# Designing a minibinder for a YfiR/HmsC family protein

The target is a YfiR/HmsC family protein from Nisaea sp.

Target sequence: MKFFSFLAMAACLLPGIAWADITERDLQVAGRTFGFINGIPKGDVVIGIVVDEGNAASKAEADQLSGLLSGGLKVAKNTLQPKLIPVSALDFSGTNVAFVTSGLGAQQAAIFAAASGAKIMTVSTDFSCVDAKQCVMGVASKPKVKIQVSQSAAGATGLQLSKALKLMVTESD

Starting binder: NDDDVVLTPAELAAATRLSFRLFNIFMLDPAGPDPAELADVEAEIDKLTPKQKTFLRHLRDKLYDIYQADQNN

The predicted pose of the binder on its target:
Amino acid sequence: MKFFSFLAMAACLLPGIAWADITERDLQVAGRTFGFINGIPKGDVVIGIVVDEGNAASKAEADQLSGLLSGGLKVAKNTLQPKLIPVSALDFSGTNVAFVTSGLGAQQAAIFAAASGAKIMTVSTDFSCVDAKQCVMGVASKPKVKIQVSQSAAGATGLQLSKALKLMVTESD
Amino acid sequence: NDDDVVLTPAELAAATRLSFRLFNIFMLDPAGPDPAELADVEAEIDKLTPKQKTFLRHLRDKLYDIYQADQNN
Repeated sequence: MKFFSFLAMAACLLPGIAWADITERDLQVAGRTFGFINGIPKGDVVIGIVVDEGNAASKAEADQLSGLLSGGLKVAKNTLQPKLIPVSALDFSGTNVAFVTSGLGAQQAAIFAAASGAKIMTVSTDFSCVDAKQCVMGVASKPKVKIQVSQSAAGATGLQLSKALKLMVTESD
Repeated sequence: NDDDVVLTPAELAAATRLSFRLFNIFMLDPAGPDPAELADVEAEIDKLTPKQKTFLRHLRDKLYDIYQADQNN
């Protein structure tokens, strides 16, 4: 019994080491902005979690997002619902917002091309994605709350950011 | 709706700091809206032109509605 428990604990500690930093607070911060963006539906908002199962950071964040959104997460007047989207088969059918998981830096351009072509807003905790104009929004809640947007990425996606939102967040461009 | 009031770039620049303060009060502060901070922001709004006041008061009301929705969740 102890020997079996020790092996299971060791196996849990090695793979997917500890890079699910995404919190419910990050989702609350992002979701509170949706009412300031034309092109995002009210009510049920499907969050397409873009994941590379072969990338440990991406998989860990996707698992954390799926858990946090399980059964729907109420944020403002919306309920956020999860959907997994494999990066190998980018299908945004029935998706309202795409969450681009960490570890996908090499794939961010292709994800953005597919999401923007489908008029799907892209959100990430990776602010370099926003700086590269390959994500519309970046969010963090630690150490301080930060929201960053790319007007260029929003325009390419066919989204209209309200003037109020632009005054309240950091713009990368 | 909250964009119904059209401000010039100069009017927006004068209102930008207060817009950020309102967003922080209602959306970003983990302790929730501080009544003293909100009163201070409202006093600053009262000094602005009618167009700027209309814009900022509409924004405040929308942010308050979002905050209230989250409290009921």

Every structure and binding effect described here is predicted by computation rather than measured.

## M27→Q

M27, in the binder's helix 1, rests against the target's R32 and hydrogen-bonds to it through the backbone. Is M27→Q worth making?

Probably not; binding is predicted to fall sharply. The candidate has no reliable placement on the target. A polar amide may be a poor partner for the hydrocarbon stem of R32.

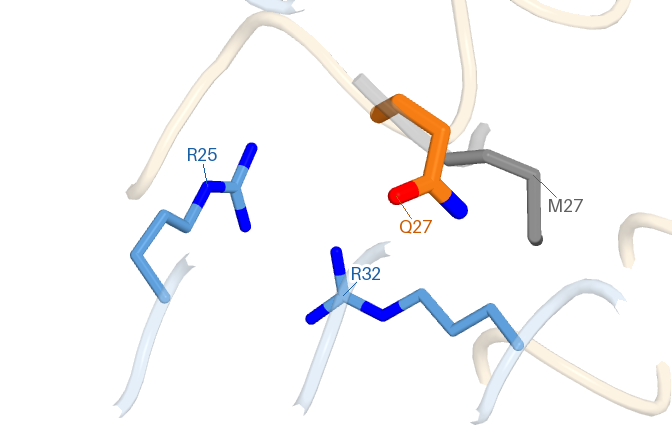
M27→Q, overlaid on the earlier pose near the target's R25 and R32, with the old side chain gray, the new one orange and target residues blue. Each close-up shows one of several predicted models, with close polar atoms joined by dashes; a bond that most other predictions lack is treated as absent in the text.

## K62→L

K62, in the binder's helix 3, hydrogen-bonds to the backbone of the target's G35 and lies against F36. Does K62→L lose or gain predicted affinity relative to the running best?

It loses a great deal, and the binding arrangement becomes uncertain. Leucine could plausibly touch F36, but its side chain cannot donate the hydrogen bond.

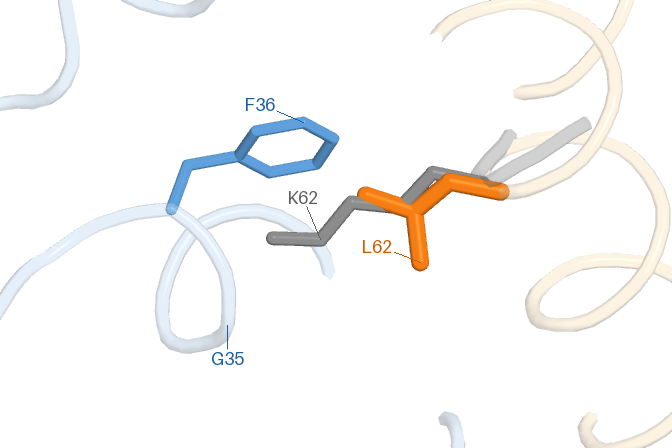
K62→L, overlaid on the earlier pose beside the target's G35 and F36.

## K62→E

The binder's K62, with its contacts to the target's G35 and F36, now becomes acidic. In which direction does K62→E push predicted binding?

Steeply downward, with no dependable pose. Glutamate is polar, but it accepts hydrogen bonds where lysine donates them, so it probably cannot pair with the backbone carbonyl of G35.

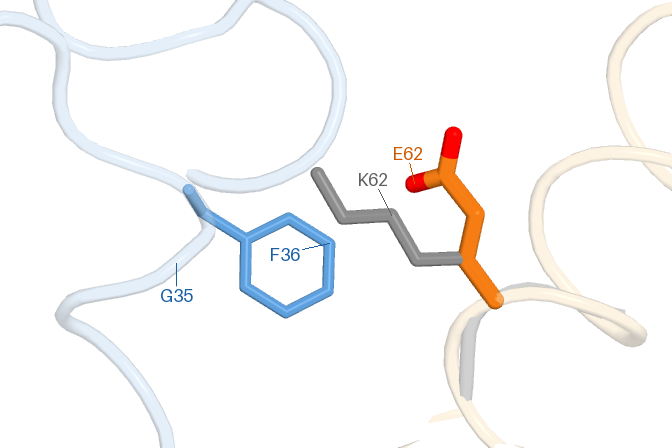
K62→E, superimposed on the earlier pose with the target's G35 and F36.

## D65→E

D65, in the binder's helix 3, only grazes the target's K77. Does D65→E raise, lower or preserve predicted binding?

It lowers it greatly, and the candidate cannot be placed with confidence. The swap keeps the charge and adds just one methylene group, so the contacts do not explain a loss this large.

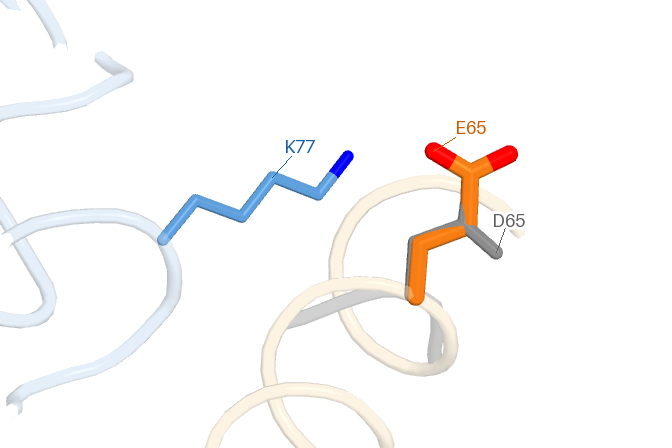
D65→E, overlaid on the earlier pose near the target's K77.

## I66→L

I66, in the binder's helix 3, nestles against the target's R32 and F36. Is binding predicted to be gained or reduced with I66→L?

Much reduced, and no trustworthy complex emerges. The two side chains have the same size but branch at different points, which suggests that shape matters here as well as hydrophobicity.

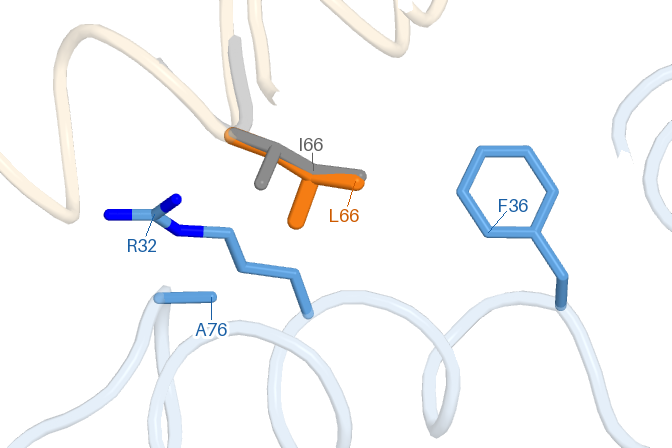
I66→L, set on the earlier pose among the target's R32, F36 and A76.

## L12→Y

L12, in the binder's helix 1, makes a nonpolar contact with the target's L167. Where is the L12→Y candidate expected to land relative to the running best?

Far below it, with its position on the target in doubt. Tyrosine's bulky, rigid ring may be hard to fit beside L167.

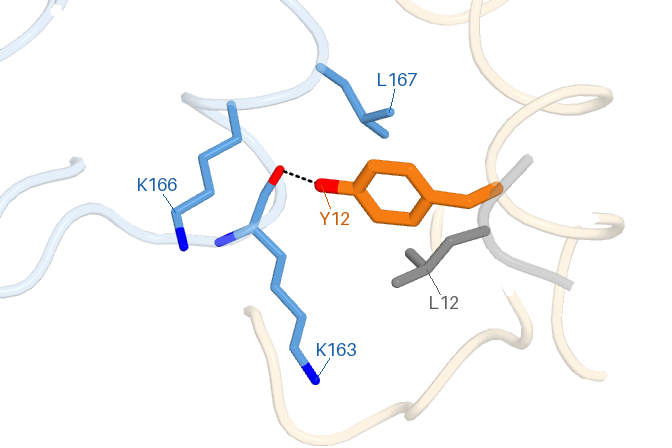
L12→Y near the target's K163, K166 and L167.

## M27→L

The binder's M27 meets the target's R32 through both packing and a backbone hydrogen bond. Is M27→L worth a try?

Probably, yes. A gain in binding is predicted, and this candidate becomes the running best. L27 keeps both contacts with R32. Leucine is nonpolar, unlike glutamine, and less flexible than methionine, so it may give up less freedom in settling against the arginine.

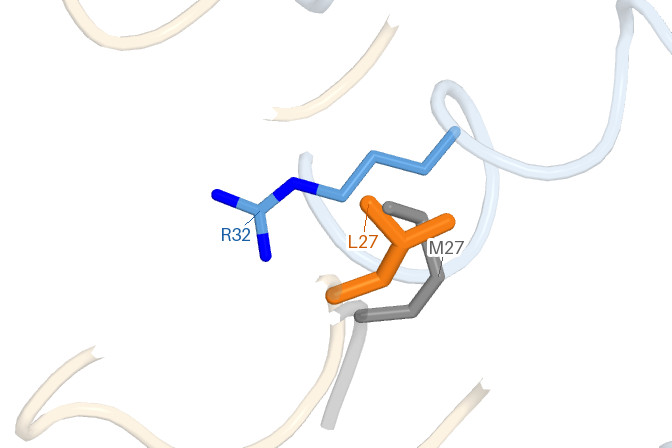
M27→L beside the target's R32.

## Q52→P

Q52, near the start of the binder's helix 3, has no lasting contact with the target. Does Q52→P lose or gain predicted affinity against the running best?

It gains a great deal, and P52 joins L27 in the running best. Proline makes no stable target contact either, so contacts cannot account for the gain. Its ring restricts the backbone and might steady the beginning of the helix.

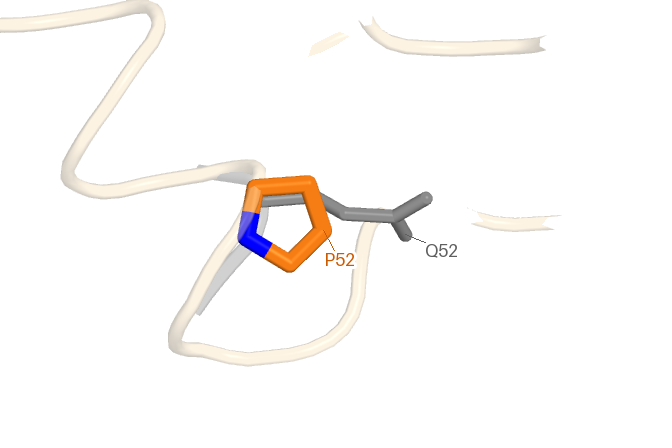
Q52→P, with no target residue close enough to draw.

## A69→Y

A69, in the binder's helix 3, sits against the target's A76 and K77. Which way does A69→Y push predicted binding?

Sharply downward, leaving no convincing pose. Alanine's methyl group lets the helix come close to this target loop, and there is probably too little room for tyrosine.

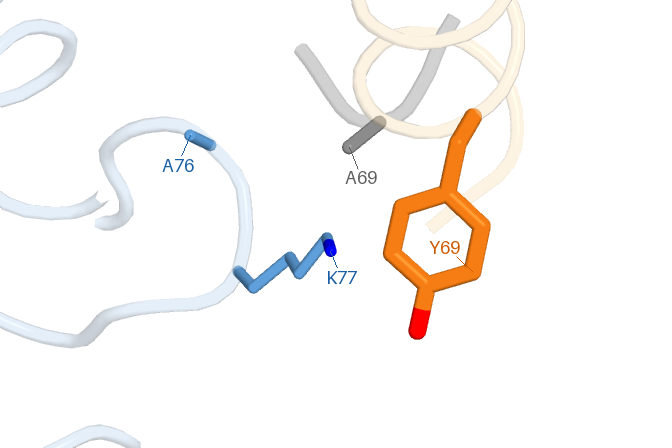
A69→Y next to the target's A76 and K77.

## F20→K

In the running best, the binder's F20, in helix 1, just brushes the target's L167 and M168. Is F20→K expected to raise, lower or preserve binding?

It raises predicted binding greatly, and K20 is carried forward. The lysine lies against M168 and hydrogen-bonds to the backbone of the target's V169. Elsewhere, the binder's F23 gains contact with the target's T33, while the binder's V5 loses a backbone hydrogen bond to the target's K163. Lysine likely suits this spot because its stem can pack while its tip donates a hydrogen bond.

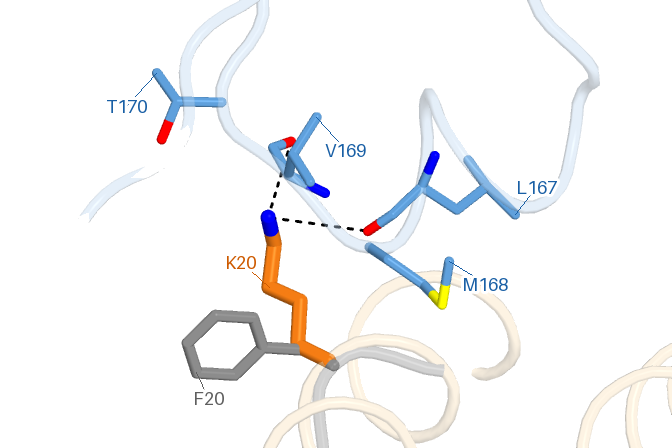
F20→K alongside the target's L167, M168, V169 and T170.

## D70→Q

D70, in the binder's helix 3, forms a salt bridge with the target's R32 and a hydrogen bond to the backbone of A76. Is predicted binding gained or reduced with D70→Q?

Neither; it is about the same, so D70 stays. Q70 keeps the bond to A76, leans on R32 and adds a hydrogen bond to the target's Q28. These contacts may make up for the lost salt bridge.

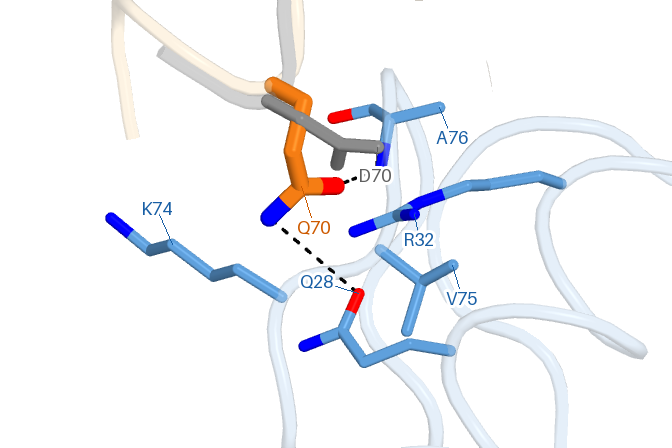
D70→Q among the target's Q28, R32, K74, V75 and A76.

## K62→M

The binder's K62 still bonds to the backbone of the target's G35 and rests on F36. Where does K62→M land in predicted binding, relative to the running best?

Far below it, with no well-defined complex. Methionine mimics lysine's long, unbranched stem but lacks its amino group. Taken with leucine and glutamate, this points to a need for the positively charged, hydrogen-bond-donating tip.

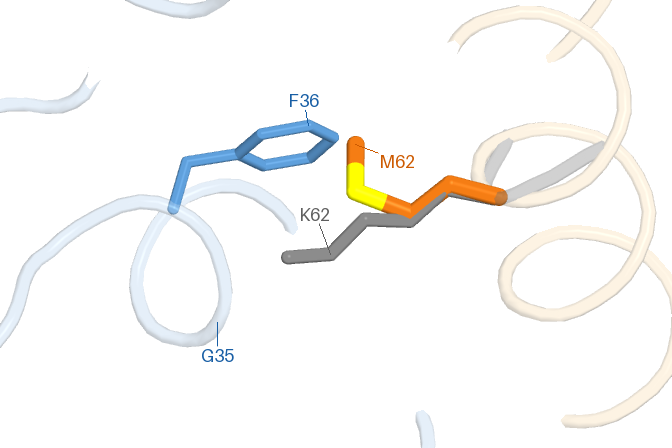
K62→M, overlaid on the earlier pose by the target's G35 and F36.

## Y64→F

Y64, in the binder's helix 3, makes no consistent contact with the target. Is Y64→F worthwhile?

Not for binding; little change is expected, and Y64 is retained. F64 does not engage the target either, so the hydroxyl group that the swap removes seems to contribute little.

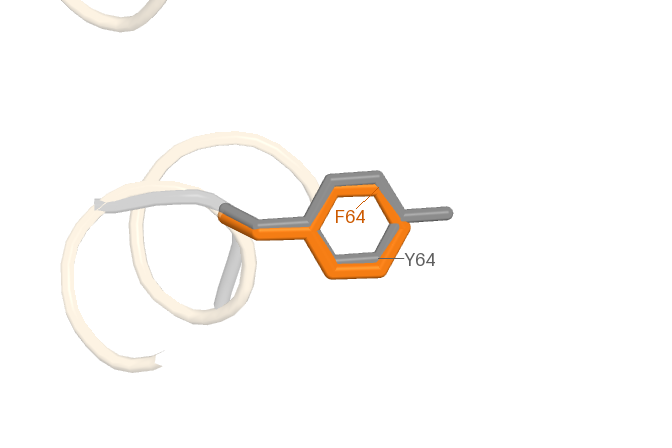
Y64→F, with no target residue near enough to show.

## L12→E

The binder's L12 still touches the target's L167. Does L12→E lose or gain predicted affinity compared with the running best?

Neither, to any clear degree, and L12 remains. E12 trades the L167 contact for a salt bridge with the target's K163, apparently an even exchange. Its slimmer, flexible side chain may fit where tyrosine's ring struggles, though the two swaps are made in different versions of the binder.

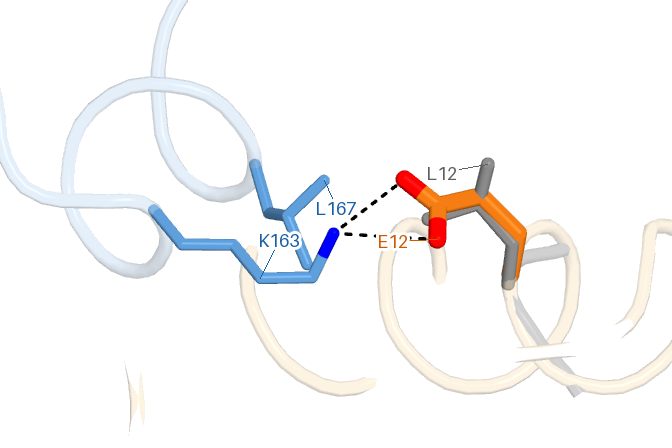
L12→E near the target's K163 and L167.

## F23→Q

F23, in the binder's helix 1, presses against the target's T33, M168 and V169. In which direction does F23→Q move predicted binding?

A long way downward, and the binder's placement becomes unreliable. The surface here is largely nonpolar, and an amide probably covers it poorly while lacking hydrogen-bond partners.

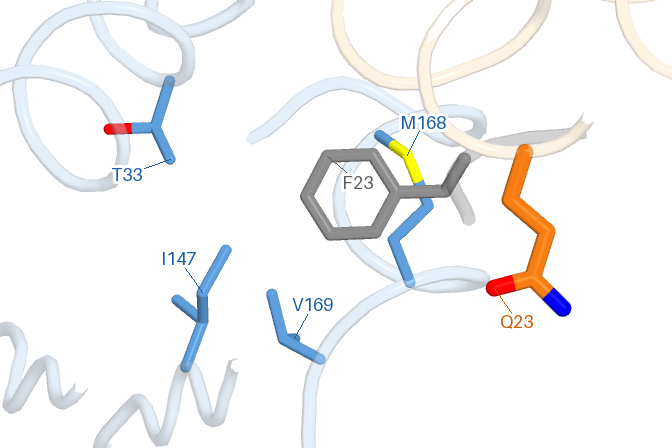
F23→Q amid the target's T33, I147, M168 and V169.

## F55→A

F55, in the binder's helix 3, covers the target's K163, A164 and L167. Does F55→A raise, lower or preserve the expected binding?

It lowers it severely, and no credible pose is found. A methyl group is likely too small to span the three residues that the ring reaches.

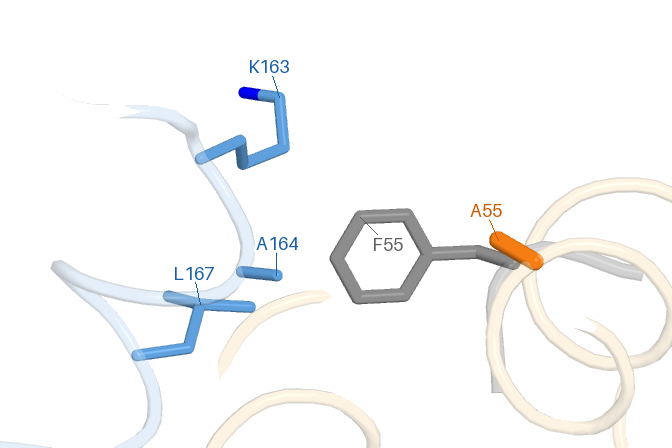
F55→A, placed on the earlier pose with the target's K163, A164 and L167.

## D61→E

D61, in the binder's helix 3, has no persistent partner on the target. Is modelled binding gained or reduced with D61→E?

Neither; it is essentially unchanged, and D61 is kept. E61 also stays clear of the target, so the extra length probably has little to disturb.

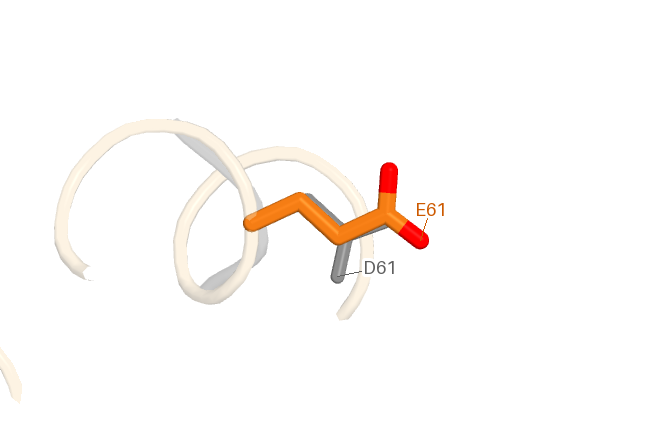
D61→E, with no target residue within drawing range.

## F23→L

The binder's F23 contacts the target's T33, M168 and V169. Where is the F23→L candidate predicted to land relative to the running best?

About on par, so F23 stays. L23 touches only M168, and elsewhere the binder's D65 gains a salt bridge with the target's K77. Set beside glutamine, leucine suggests that nonpolar character matters more here than an aromatic ring.

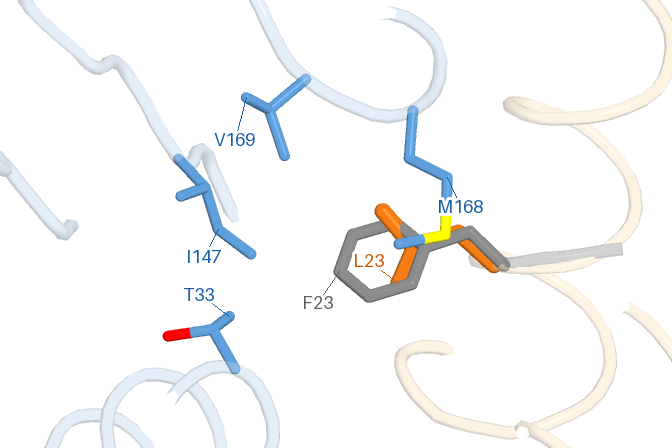
F23→L near the target's T33, I147, M168 and V169.

## The design with F20→K/M27→L/Q52→P

The best design overall carries F20→K/M27→L/Q52→P. It is predicted to bind far better than the starting binder, and its interface is modelled with confidence.

Final binder: NDDDVVLTPAELAAATRLSKRLFNIFLLDPAGPDPAELADVEAEIDKLTPKPKTFLRHLRDKLYDIYQADQNN

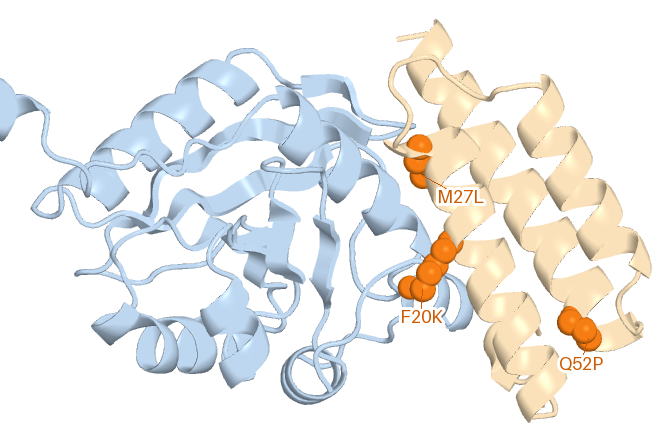
The final complex, with the target pale blue, the binder pale orange and the side chains changed by F20→K/M27→L/Q52→P as orange spheres.

## What this target wants from a binder

The predictions favor nonpolar side chains from binder helices 1 and 3 over the target's R32, F36, A164, L167 and M168. On the binder, that means phenylalanine or leucine at 23, leucine at 27, a large side chain like phenylalanine at 55 and isoleucine at 66. The binder's L28, L59 and L63 also pack against the target, though they are untested.

They also favor lysines at binder positions 20 and 62, which pair packing with hydrogen bonds to the target's backbone at V169 and G35. Away from the interface, proline is preferred to glutamine at 52. There is some latitude in the binder: leucine or glutamate at 12, aspartate or glutamine at 70, and conservative swaps at 61 and 64.

The swaps to avoid, by these predictions, are glutamine at 23 or 27, tyrosine at 12 or 69, alanine at 55, and leucine, glutamate or methionine at 62. Even a close chemical match can be costly, as I66→L and the unexplained D65→E suggest.